# Mutational analysis of an antibody Fv against the ascorbate-specific PTS system EIIA component

A loop histidine, with leucines and a tyrosine nearby, marks the site on the ascorbate-specific PTS system EIIA component against which this antibody Fv was modelled. All structures and binding effects described here were computed, and none was measured.

Target sequence: MKDLQELLSENHIKVIDYVENWKQAVEIASEPLIKENLISHIYVENMISSVQDNGPYMVLTDYFALMHAKPGEGVNQQSMSLLVTRNEIDLEGKPVKIFLILAAEDSQSHLKGLQDVIAIFMDKNKYQTILNGQKKDIIELFN

Starting Fv: VH: QVQLQHSGGGLEQPGGSLRISCAASGFTFDALASSWVRQAPGKGLQWVSTIYEDIGFAHYADSVRGRFTVSRDTSKNMVYLQMNSLRVEDTALYYCVKQRRRSEFWGQGTLVTVSS VL: DIQMTQSPATLSVSPGETVTLSCRASQSISRYVAWYRHKAGQAPMILVSGASKRASGAPARFSGSGYGTEFTLTITSLQSEDFAVYYCLQDFAFPYTFGQGTKVEVK

Predicted complex (target, then binder):
């Protein structure tokens, strides 16, 4: 089981001043996972298709999207990646600045560390650090 | 045709626990999300919780957070609501709601009564 | 939390009439409103999602409109099964919230 630091290591965290649209955000956030062979481009396509087919159901709170697709296809290993944008991005009518990529191998046994990571996003003060803070401060939240 | 069948429910004391469940029938049912919605006597509808069935992540109304846990068993097309530390105000008819693509399906509900 | 306020609380009408129900959100929620009809003894039935998209299986006499904070449901030519309670729901952000309901009753 990976701990928080292994799931969201420094290489898996990006803070970018401007991203043009939500599809580009998903692609940018996925780059480290693809480079490390943790997911394939099929999984990226599946995440994009899920938004197109079902709408922005993965937007949990103001500015936060939990980007995911059906477990397994295009997923070589459970992984996460975080993109924070300074600009507000429209995700089918919902504003987003935080794109958390979640790739799961299956729907069962790998959620323990993932729940701990997601809990950080549900903490009001830590959420504000993610939304507005510097990359170094964001990385510290997952140590 | 997707059909949702409730089970569980009944009478419990304050502080007690109860588990209710919802079964979907139909081959290859891939629910996107499942929700619990309740209606207390004389009151309107209240959202209780939603679970993303594919990853098992759940979100809860503040009034039940920490007391209720939603879970699923995808092999059986089942969604469960474990209700702990029950209060009188949890008395309601509990509806299971499942979303699949562009469709939304409601069960007929199960009654939970919390009283001394 | 986003509050959804419905009006009127009760509407007394005759079969065959056309009615408009209102729902207001405490902040902009784009188009992310759904409307439900709830008859006593039955499960709620979704009528409209995304403010204006009629749900599969919902009768053609139901139509929705709105964007931002103001939303309406219009029912043309009321039928006997339409005497019920109607709810709007915002699914823009968790926690999802229903309006308090509008009761449509026979005059």
């Amino acid at each position: 089981m990976k701990d928080l630091q292994e799931l969201l290591s420094e290489n898996h965290i990006k803070v970018i001043d401007y991203v043009e649209n939500w599809k580009q955000a998903v692609e940018i956030a996925s780059e480290p996972l693809i480079k490390e062979n943790l997911i394939s481009h099929i999984y990226v396509e599946n995440m994009i298709s899920s938004v197109q087919d079902n709408g922005p159901y993965m937007v949990l709170t103001d500015y936060f999207a939990l980007m995911h697709a059906k477990p397994g296809e295009g997923v070589n290993q459970q992984s996460m990646s975080l993109l924070v944008t300074r600009n507000e991005i429209d995700l089918e009518g919902k504003p987003v600045k935080i794109f958390l990529i979640l790739a799961a191998e299956d729907s069962q046994s790998h959620l323990k560390g993932l729940q701990d990571v997601i809990a950080i996003f549900m903490d009001k003060n830590k959420y504000q650090t993610i939304l507005n803070g510097q990359k170094k401060d964001i990385i510290e939240l997952f140590n | 045709q997707v059909q949702l069948q409730h089970s569980g429910g009944g009478l419990e004391q304050p502080g007690g626990s109860l588990r209710i469940s919802c079964a979907a029938s139909g081959f290859t049912f891939d629910a996107l999300a499942s929700s619990w919605v309740r209606q207390a006597p004389g009151k309107g509808l209240q959202w209780v919780s939603t679970i993303y069935e594919d990853i098992g992540f759940a979100h809860y109304a503040d009034s039940v957070r920490g007391r209720f846990t939603v879970s699923r068993d995808t092999s059986k097309n089942m969604v469960y609501l474990q209700m702990n530390s029950l209060r009188v105000e949890d008395t309601a008819l509990y509806y299971c709601v499942k979303q699949r693509r562009r469709s939304e399906f409601w069960g007929q509900g199960t009654l939970v009564t919390v009283s001394s | 939390d986003i509050q959804m306020t419905q009006s009127p609380a009760t509407l007394s009408v005759s079969p065959g009439e056309t009615v408009t129900l209102s729902c207001r959100a405490s902040q902009s929620i784009s188009r992310y409103v759904a409307w439900y009809r709830h008859k006593a003894g039955q499960a709620p039935m979704i009528l409209v999602s995304g403010a204006s998209k009629r749900a599969s299986g919902a009768p053609a006499r139901f139509s929705g409109s709105g964007y931002g904070t103001e939303f309406t449901l219009t029912i043309t030519s009321l039928q006997s099964e339409d005497f019920a309670v109607y709810y709007c729901l915002q699914d823009f952000a968790f926690p999802y919230t229903f309006g308090q309901g509008t009761k449509v009753e026979v005059k």

Numbering runs sequentially along each chain rather than by an antibody scheme. Binder residues are marked VH or VL, and unmarked residues belong to the target. Each candidate was built on and compared with the best design so far, called the reference.

## 1. VH A33L/VL Y32F

VH A33, in CDR-H1, had no stable contact. VL Y32, in CDR-L1, lay against P56, E92, G93 and K94 and hydrogen-bonded to the E92 backbone. The candidate was predicted to bind more tightly and became the reference.

VH L33 reached Y57, while VL F32 kept its packing except at E92, where the hydrogen bond also disappeared. Additional nonpolar cover for Y57 plausibly explained the gain, although neither mutation was tested alone.

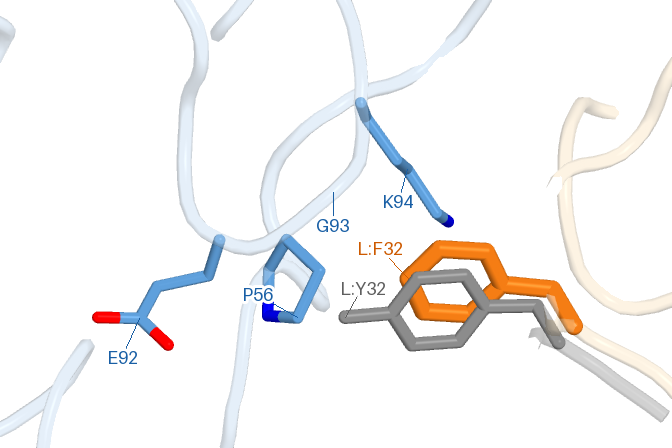
VL Y32F beside target P56, E92, G93 and K94, with the old side chain in gray, the new one in orange and target residues in blue. Throughout, dashed lines are the polar contacts of just the one model drawn; the description keeps to bonds found in a majority of the models.

## 2. VH I55Y/VL R31W/VL F32H/VL F92M

VH I55, in CDR-H2, sat among L66, H68, L102 and L111. VL R31 hydrogen-bonded to the E92 backbone, VL F32 covered P56, G93 and K94, and VL F92, in CDR-L3, rested on K94 and P95. Together the mutations were predicted to be neutral, and they were not retained.

VH Y55 hydrogen-bonded to Y43 and the A69 backbone but left L66 and L111. VL W31 packed against E92 and G93, VL H32 bonded to the E92 backbone, and VL M92 lost P95. New polar contacts may simply have offset lost hydrophobic ones.

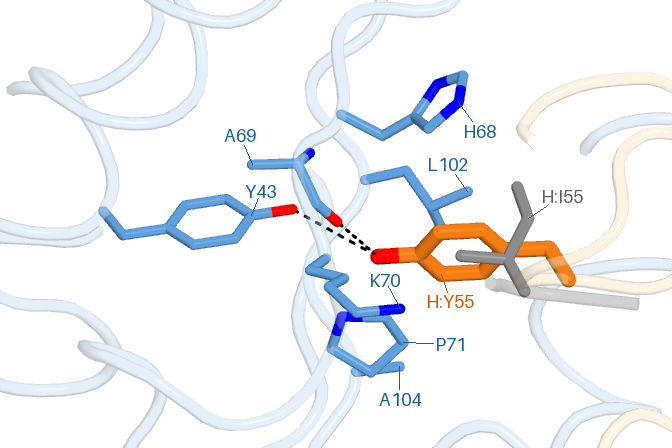
VH I55Y with target Y43, H68, A69, P71 and L102.

## 3. VL F92Y/VL F94W

VL F92 contacted K94 and P95, and VL F94 lay against L60, with a hydrogen bond between their backbones. Predicted binding was essentially unchanged, so the reference stood.

VL Y92 held K94 but not P95. VL W94 still covered L60 and now bonded to the V59 backbone instead. The larger rings apparently did much the same work as the phenylalanines.

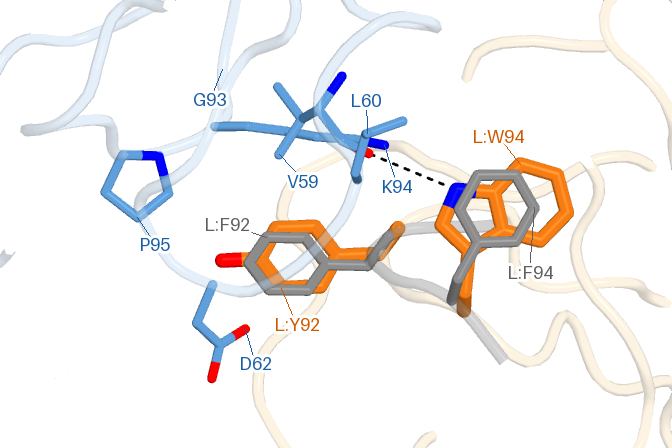
VL F92Y/VL F94W with target V59, L60, K94 and P95.

## 4. VH F57L/VL A93L

VH F57, in CDR-H2, packed against L60 and I118, whereas VL A93 only grazed L60. This candidate was predicted to bind better, and both mutations were carried forward.

VH L57 kept L60 and gave up I118. VL L93 extended to T61 and D62, and a salt bridge appeared between VH D30 and K70. The longer side chain at VL 93 may have filled space that alanine left empty, though its contribution was not isolated.

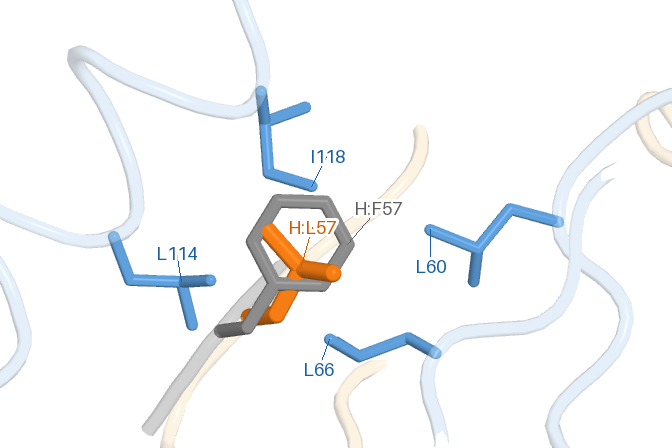
VH F57L with target L60, L66, L114 and I118.

## 5. VH D54S/VL S30Q

VH D54, in CDR-H2, hydrogen-bonded to H68, and VL S30, in CDR-L1, lightly touched G93. The pair was predicted to be deleterious and was discarded.

VH S54 lay against P71 without bonding to H68, while VL Q30 gained a hydrogen bond to the G93 backbone. Leaving the histidine without its carboxylate partner was a likely cost.

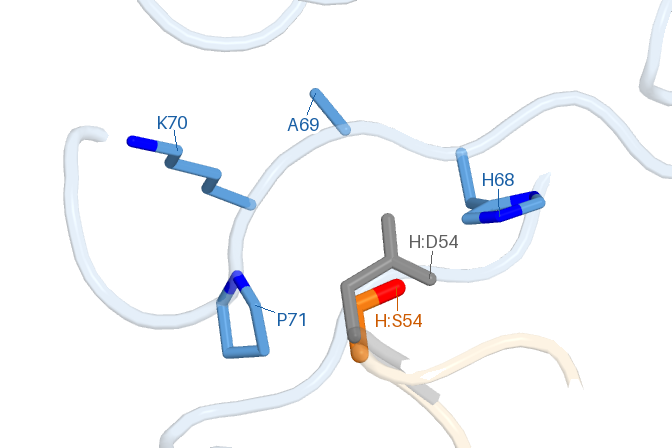
VH D54S with target H68, A69, K70 and P71.

## 6. VH D30E/VH Y52F/VH D54S/VL F32R

VH D30 formed a salt bridge with K70. VH Y52 bonded to the Y57 backbone and packed against Y57, M58, L60 and H68. VH D54 bonded to H68, and VL F32 covered P56, G93 and K94. The candidate was predicted to bind far more weakly and was set aside.

VH E30 made no lasting contact, VH F52 kept only L60, and VH S54 scarcely reached H68. VH I55 also lost L102 and H110. VL R32 preserved its packing and bonded to the E92 backbone, which probably could not make up for the losses around H68.

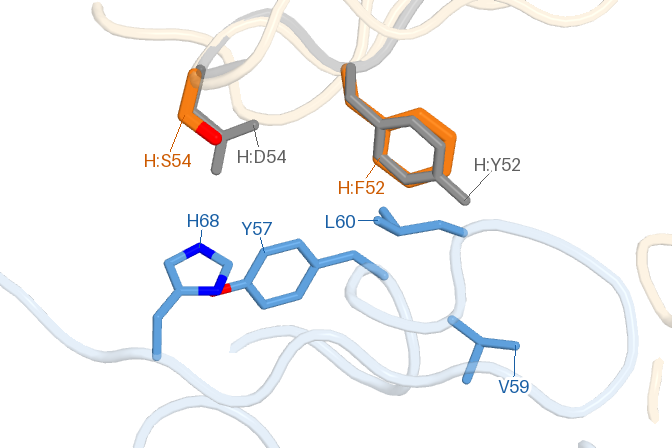
VH Y52F/VH D54S with target Y57, V59, L60 and H68, the old binder laid onto the new pose.

## 7. VH R101E/VL F92E

VH R101, in CDR-H3, formed a salt bridge with D53 and a main-chain hydrogen bond to N54. VL F92 packed against K94 and P95, its main chain bonding to K94. Much worse binding was predicted, and the reference was kept.

Both main-chain bonds survived, but the salt bridge and the packing did not, and VL E92 lay close to the like charge of D62. Placing carboxylates near acidic target residues probably added repulsion to those losses.

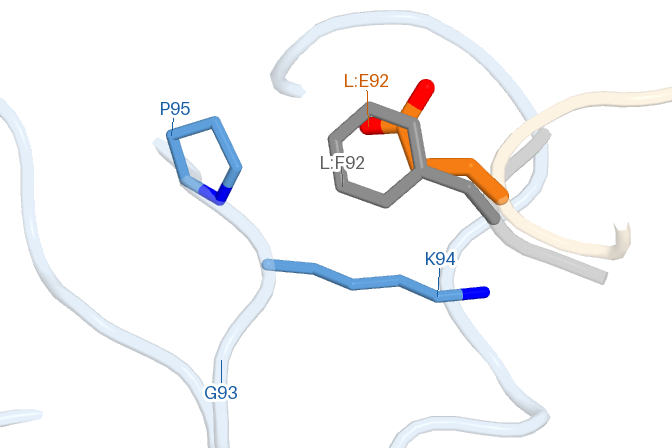
VL F92E with target G93, K94 and P95.

## 8. VH I55K/VL F32D/VL D91E/VL F94I

VH I55 packed against H68, L102 and H110, and VL F32 against P56, G93 and K94. VL D91 bonded to K94 through its main chain, and VL F94 now only brushed V59 and L60. The combination was predicted to be strongly deleterious and was dropped.

The candidate could not be placed reliably on the target, so no new contacts could be assigned. Charges at VH 55 and VL 32, where nonpolar side chains had packed, may have been costly to bury.

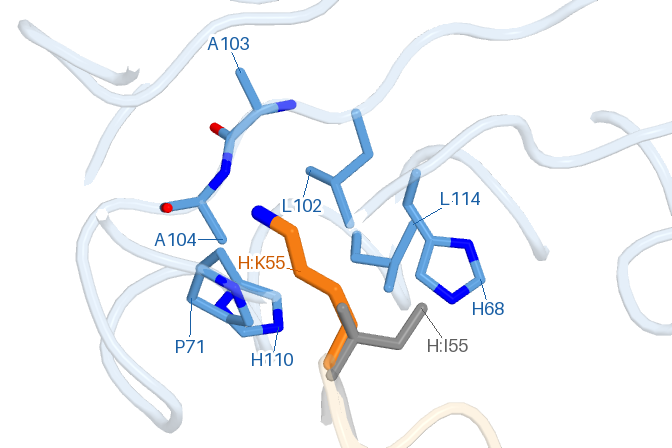
VH I55K with target H68, L102, H110 and L114, the variant laid onto the earlier design's pose.

## 9. VH L57S/VL L93D

VH L57 rested on L60, and VL L93 on T61 and D62. With both leucines replaced, the Fv was predicted to bind much more weakly, and neither mutation was kept.

VH S57 had no persistent contact, and VL D93 still touched T61 but brought its charge close to D62. Lost cover for L60 and repulsion between the aspartates could each have contributed.

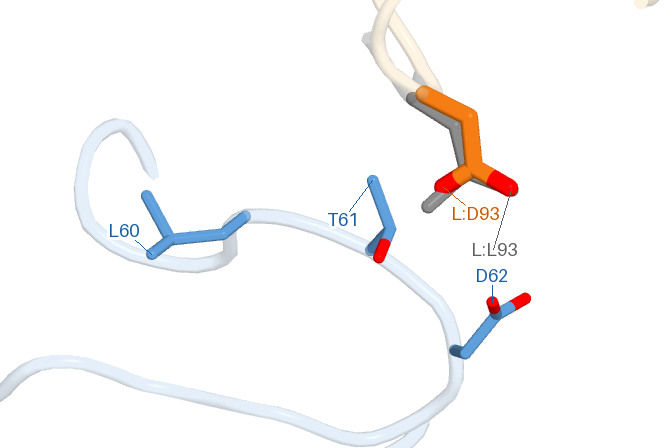
VL L93D with target L60, T61 and D62.

## 10. VH D30P/VH Y52D/VL L93I/VL F94Y

VH D30 paired with K70, and VH Y52 contacted Y57, M58, L60 and H68. VL L93 touched T61 and D62, while VL F94 made only glancing contact with V59 and L60. The set was predicted to be beneficial, making this candidate the reference.

VH D52 took over the hydrogen bond to H68 from VH D54, which now lay against K70 and P71. VL I93 packed against L60 and T61, and VL Y94 covered L60 with a backbone-to-backbone hydrogen bond. VH P30 made no stable contact, and both the K70 salt bridge and that between VH R101 and D53 were lost, as was VH L57's packing on L60. A well-placed partner for H68 and closer VL packing around L60 may have outweighed these losses.

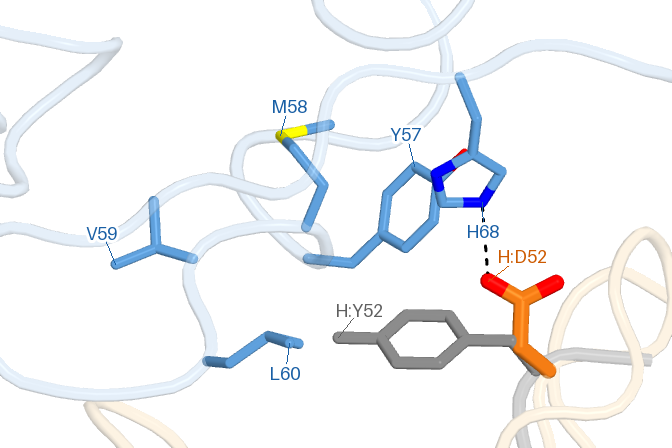
VH Y52D with target Y57, M58, L60 and H68.

## 11. VH D54N/VL S30N

VH D54 lay against K70 and P71, and VL S30 now hydrogen-bonded to the G93 backbone. The candidate was predicted to bind about as well as the reference, which remained in place.

Both asparagines reproduced the previous contacts. With VH D52 bonded to H68, the charge at VH 54 appeared dispensable.

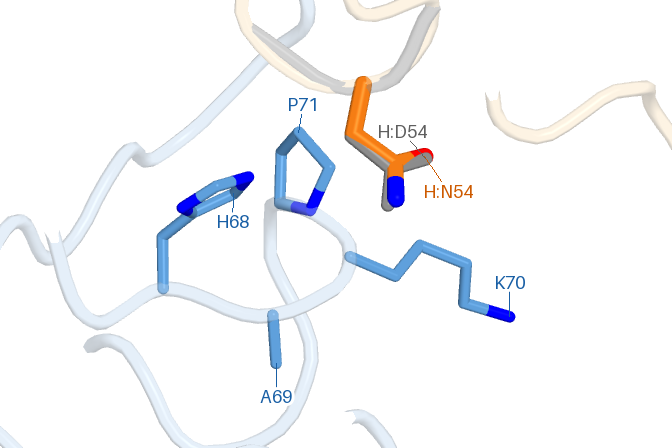
VH D54N with target H68, A69, K70 and P71.

## 12. VH D54S/VH R101S

VH D54 contacted K70 and P71, and VH R101 bonded to N54 through its main chain. These mutations were predicted to be neutral and were not adopted.

Both serines only skimmed the target, and VH D52 lost its packing against H68 while keeping the hydrogen bond. Unlike in candidates 5 and 6, VH D54S removed no bond to H68, which may explain why it was tolerated. The arginine likewise had no salt bridge left to lose.

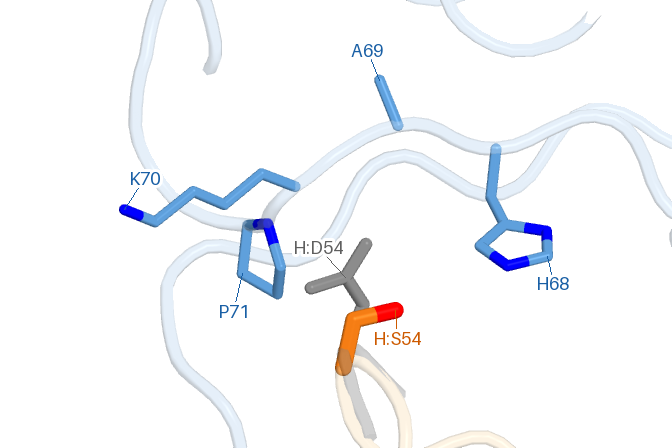
VH D54S with target H68, A69, K70 and P71.

## 13. VH G56V/VH L57P

In CDR-H2, VH G56 was marginally in contact with L111, and VH L57 with L60, L66, L111 and L114. The candidate was predicted to bind far worse and was discarded.

VH V56 packed against L66 and H68, and VH P57 against L114. However, VH I55 lost its contact with H68 and its main-chain bond to H110, and VH D54 left K70. Valine and proline allow fewer backbone conformations than the residues they replaced and may have distorted the loop.

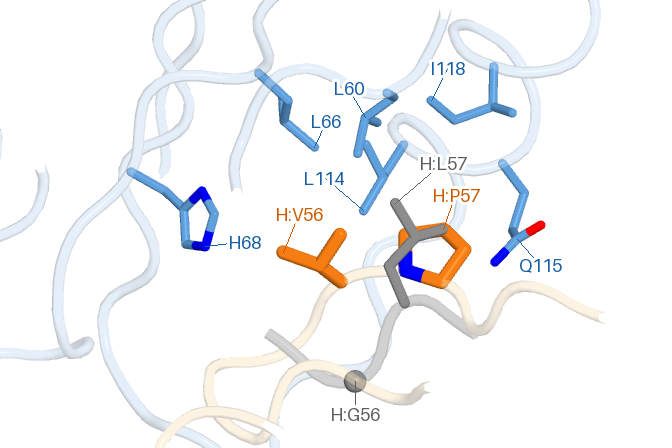
VH G56V/VH L57P with target L60, L66, H68 and L114.

## 14. VH D54E/VL F32Y

VH D54 lay against K70 and P71, and VL F32 against P56, G93 and K94. No appreciable change in binding was predicted, and the reference was retained.

VH E54 added a hydrogen bond to the K70 backbone, and VL Y32 restored the original bond to the E92 backbone, while VH D52 lost its packing against H68. The new bonds may have done little more than replace bonds to water.

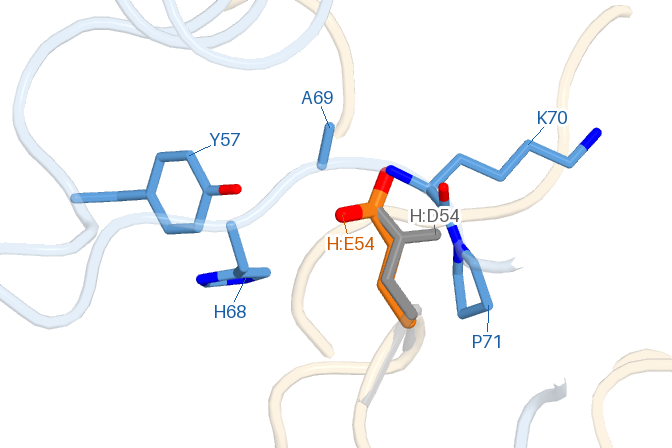
VH D54E with target H68, A69, K70 and P71.

## Final design and requirements of the site

Candidate 10 was the best design overall and was predicted to bind far more tightly than the starting Fv, with a confidently modelled interface. It carried VH D30P/A33L/Y52D/F57L and VL Y32F/A93I/F94Y.

Final Fv: VH: QVQLQHSGGGLEQPGGSLRISCAASGFTFPALLSSWVRQAPGKGLQWVSTIDEDIGLAHYADSVRGRFTVSRDTSKNMVYLQMNSLRVEDTALYYCVKQRRRSEFWGQGTLVTVSS VL: DIQMTQSPATLSVSPGETVTLSCRASQSISRFVAWYRHKAGQAPMILVSGASKRASGAPARFSGSGYGTEFTLTITSLQSEDFAVYYCLQDFIYPYTFGQGTKVEVK

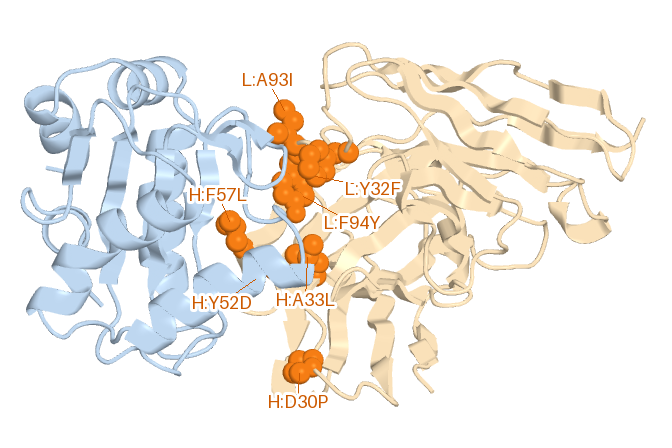
The final complex, with the target in pale blue, the binder in pale orange and side chains that differ from the start as orange spheres.

Because mutations were always combined, preferences at single positions remained inferences. The predictions favored a carboxylate hydrogen-bonded to H68, supplied in the best design by VH D52, after which VH 54 accepted several polar residues. They also favored nonpolar cover around the histidine: leucines at VH 32 and 33 against Y57, and isoleucine at VH 55 among L66, H68, L102 and H110. In VL, they favored an aromatic ring at position 32 over P56, G93 and K94, an uncharged, bulky residue at 92 against K94, and leucine or isoleucine at 93 beside an aromatic residue at 94 to cover L60 and T61.

The predictions disfavored leaving H68 without a hydrogen-bond partner, placing acidic residues near D62 or D53, introducing charge at VH 55 or VL 32, and restricting the backbone at VH 56 and 57.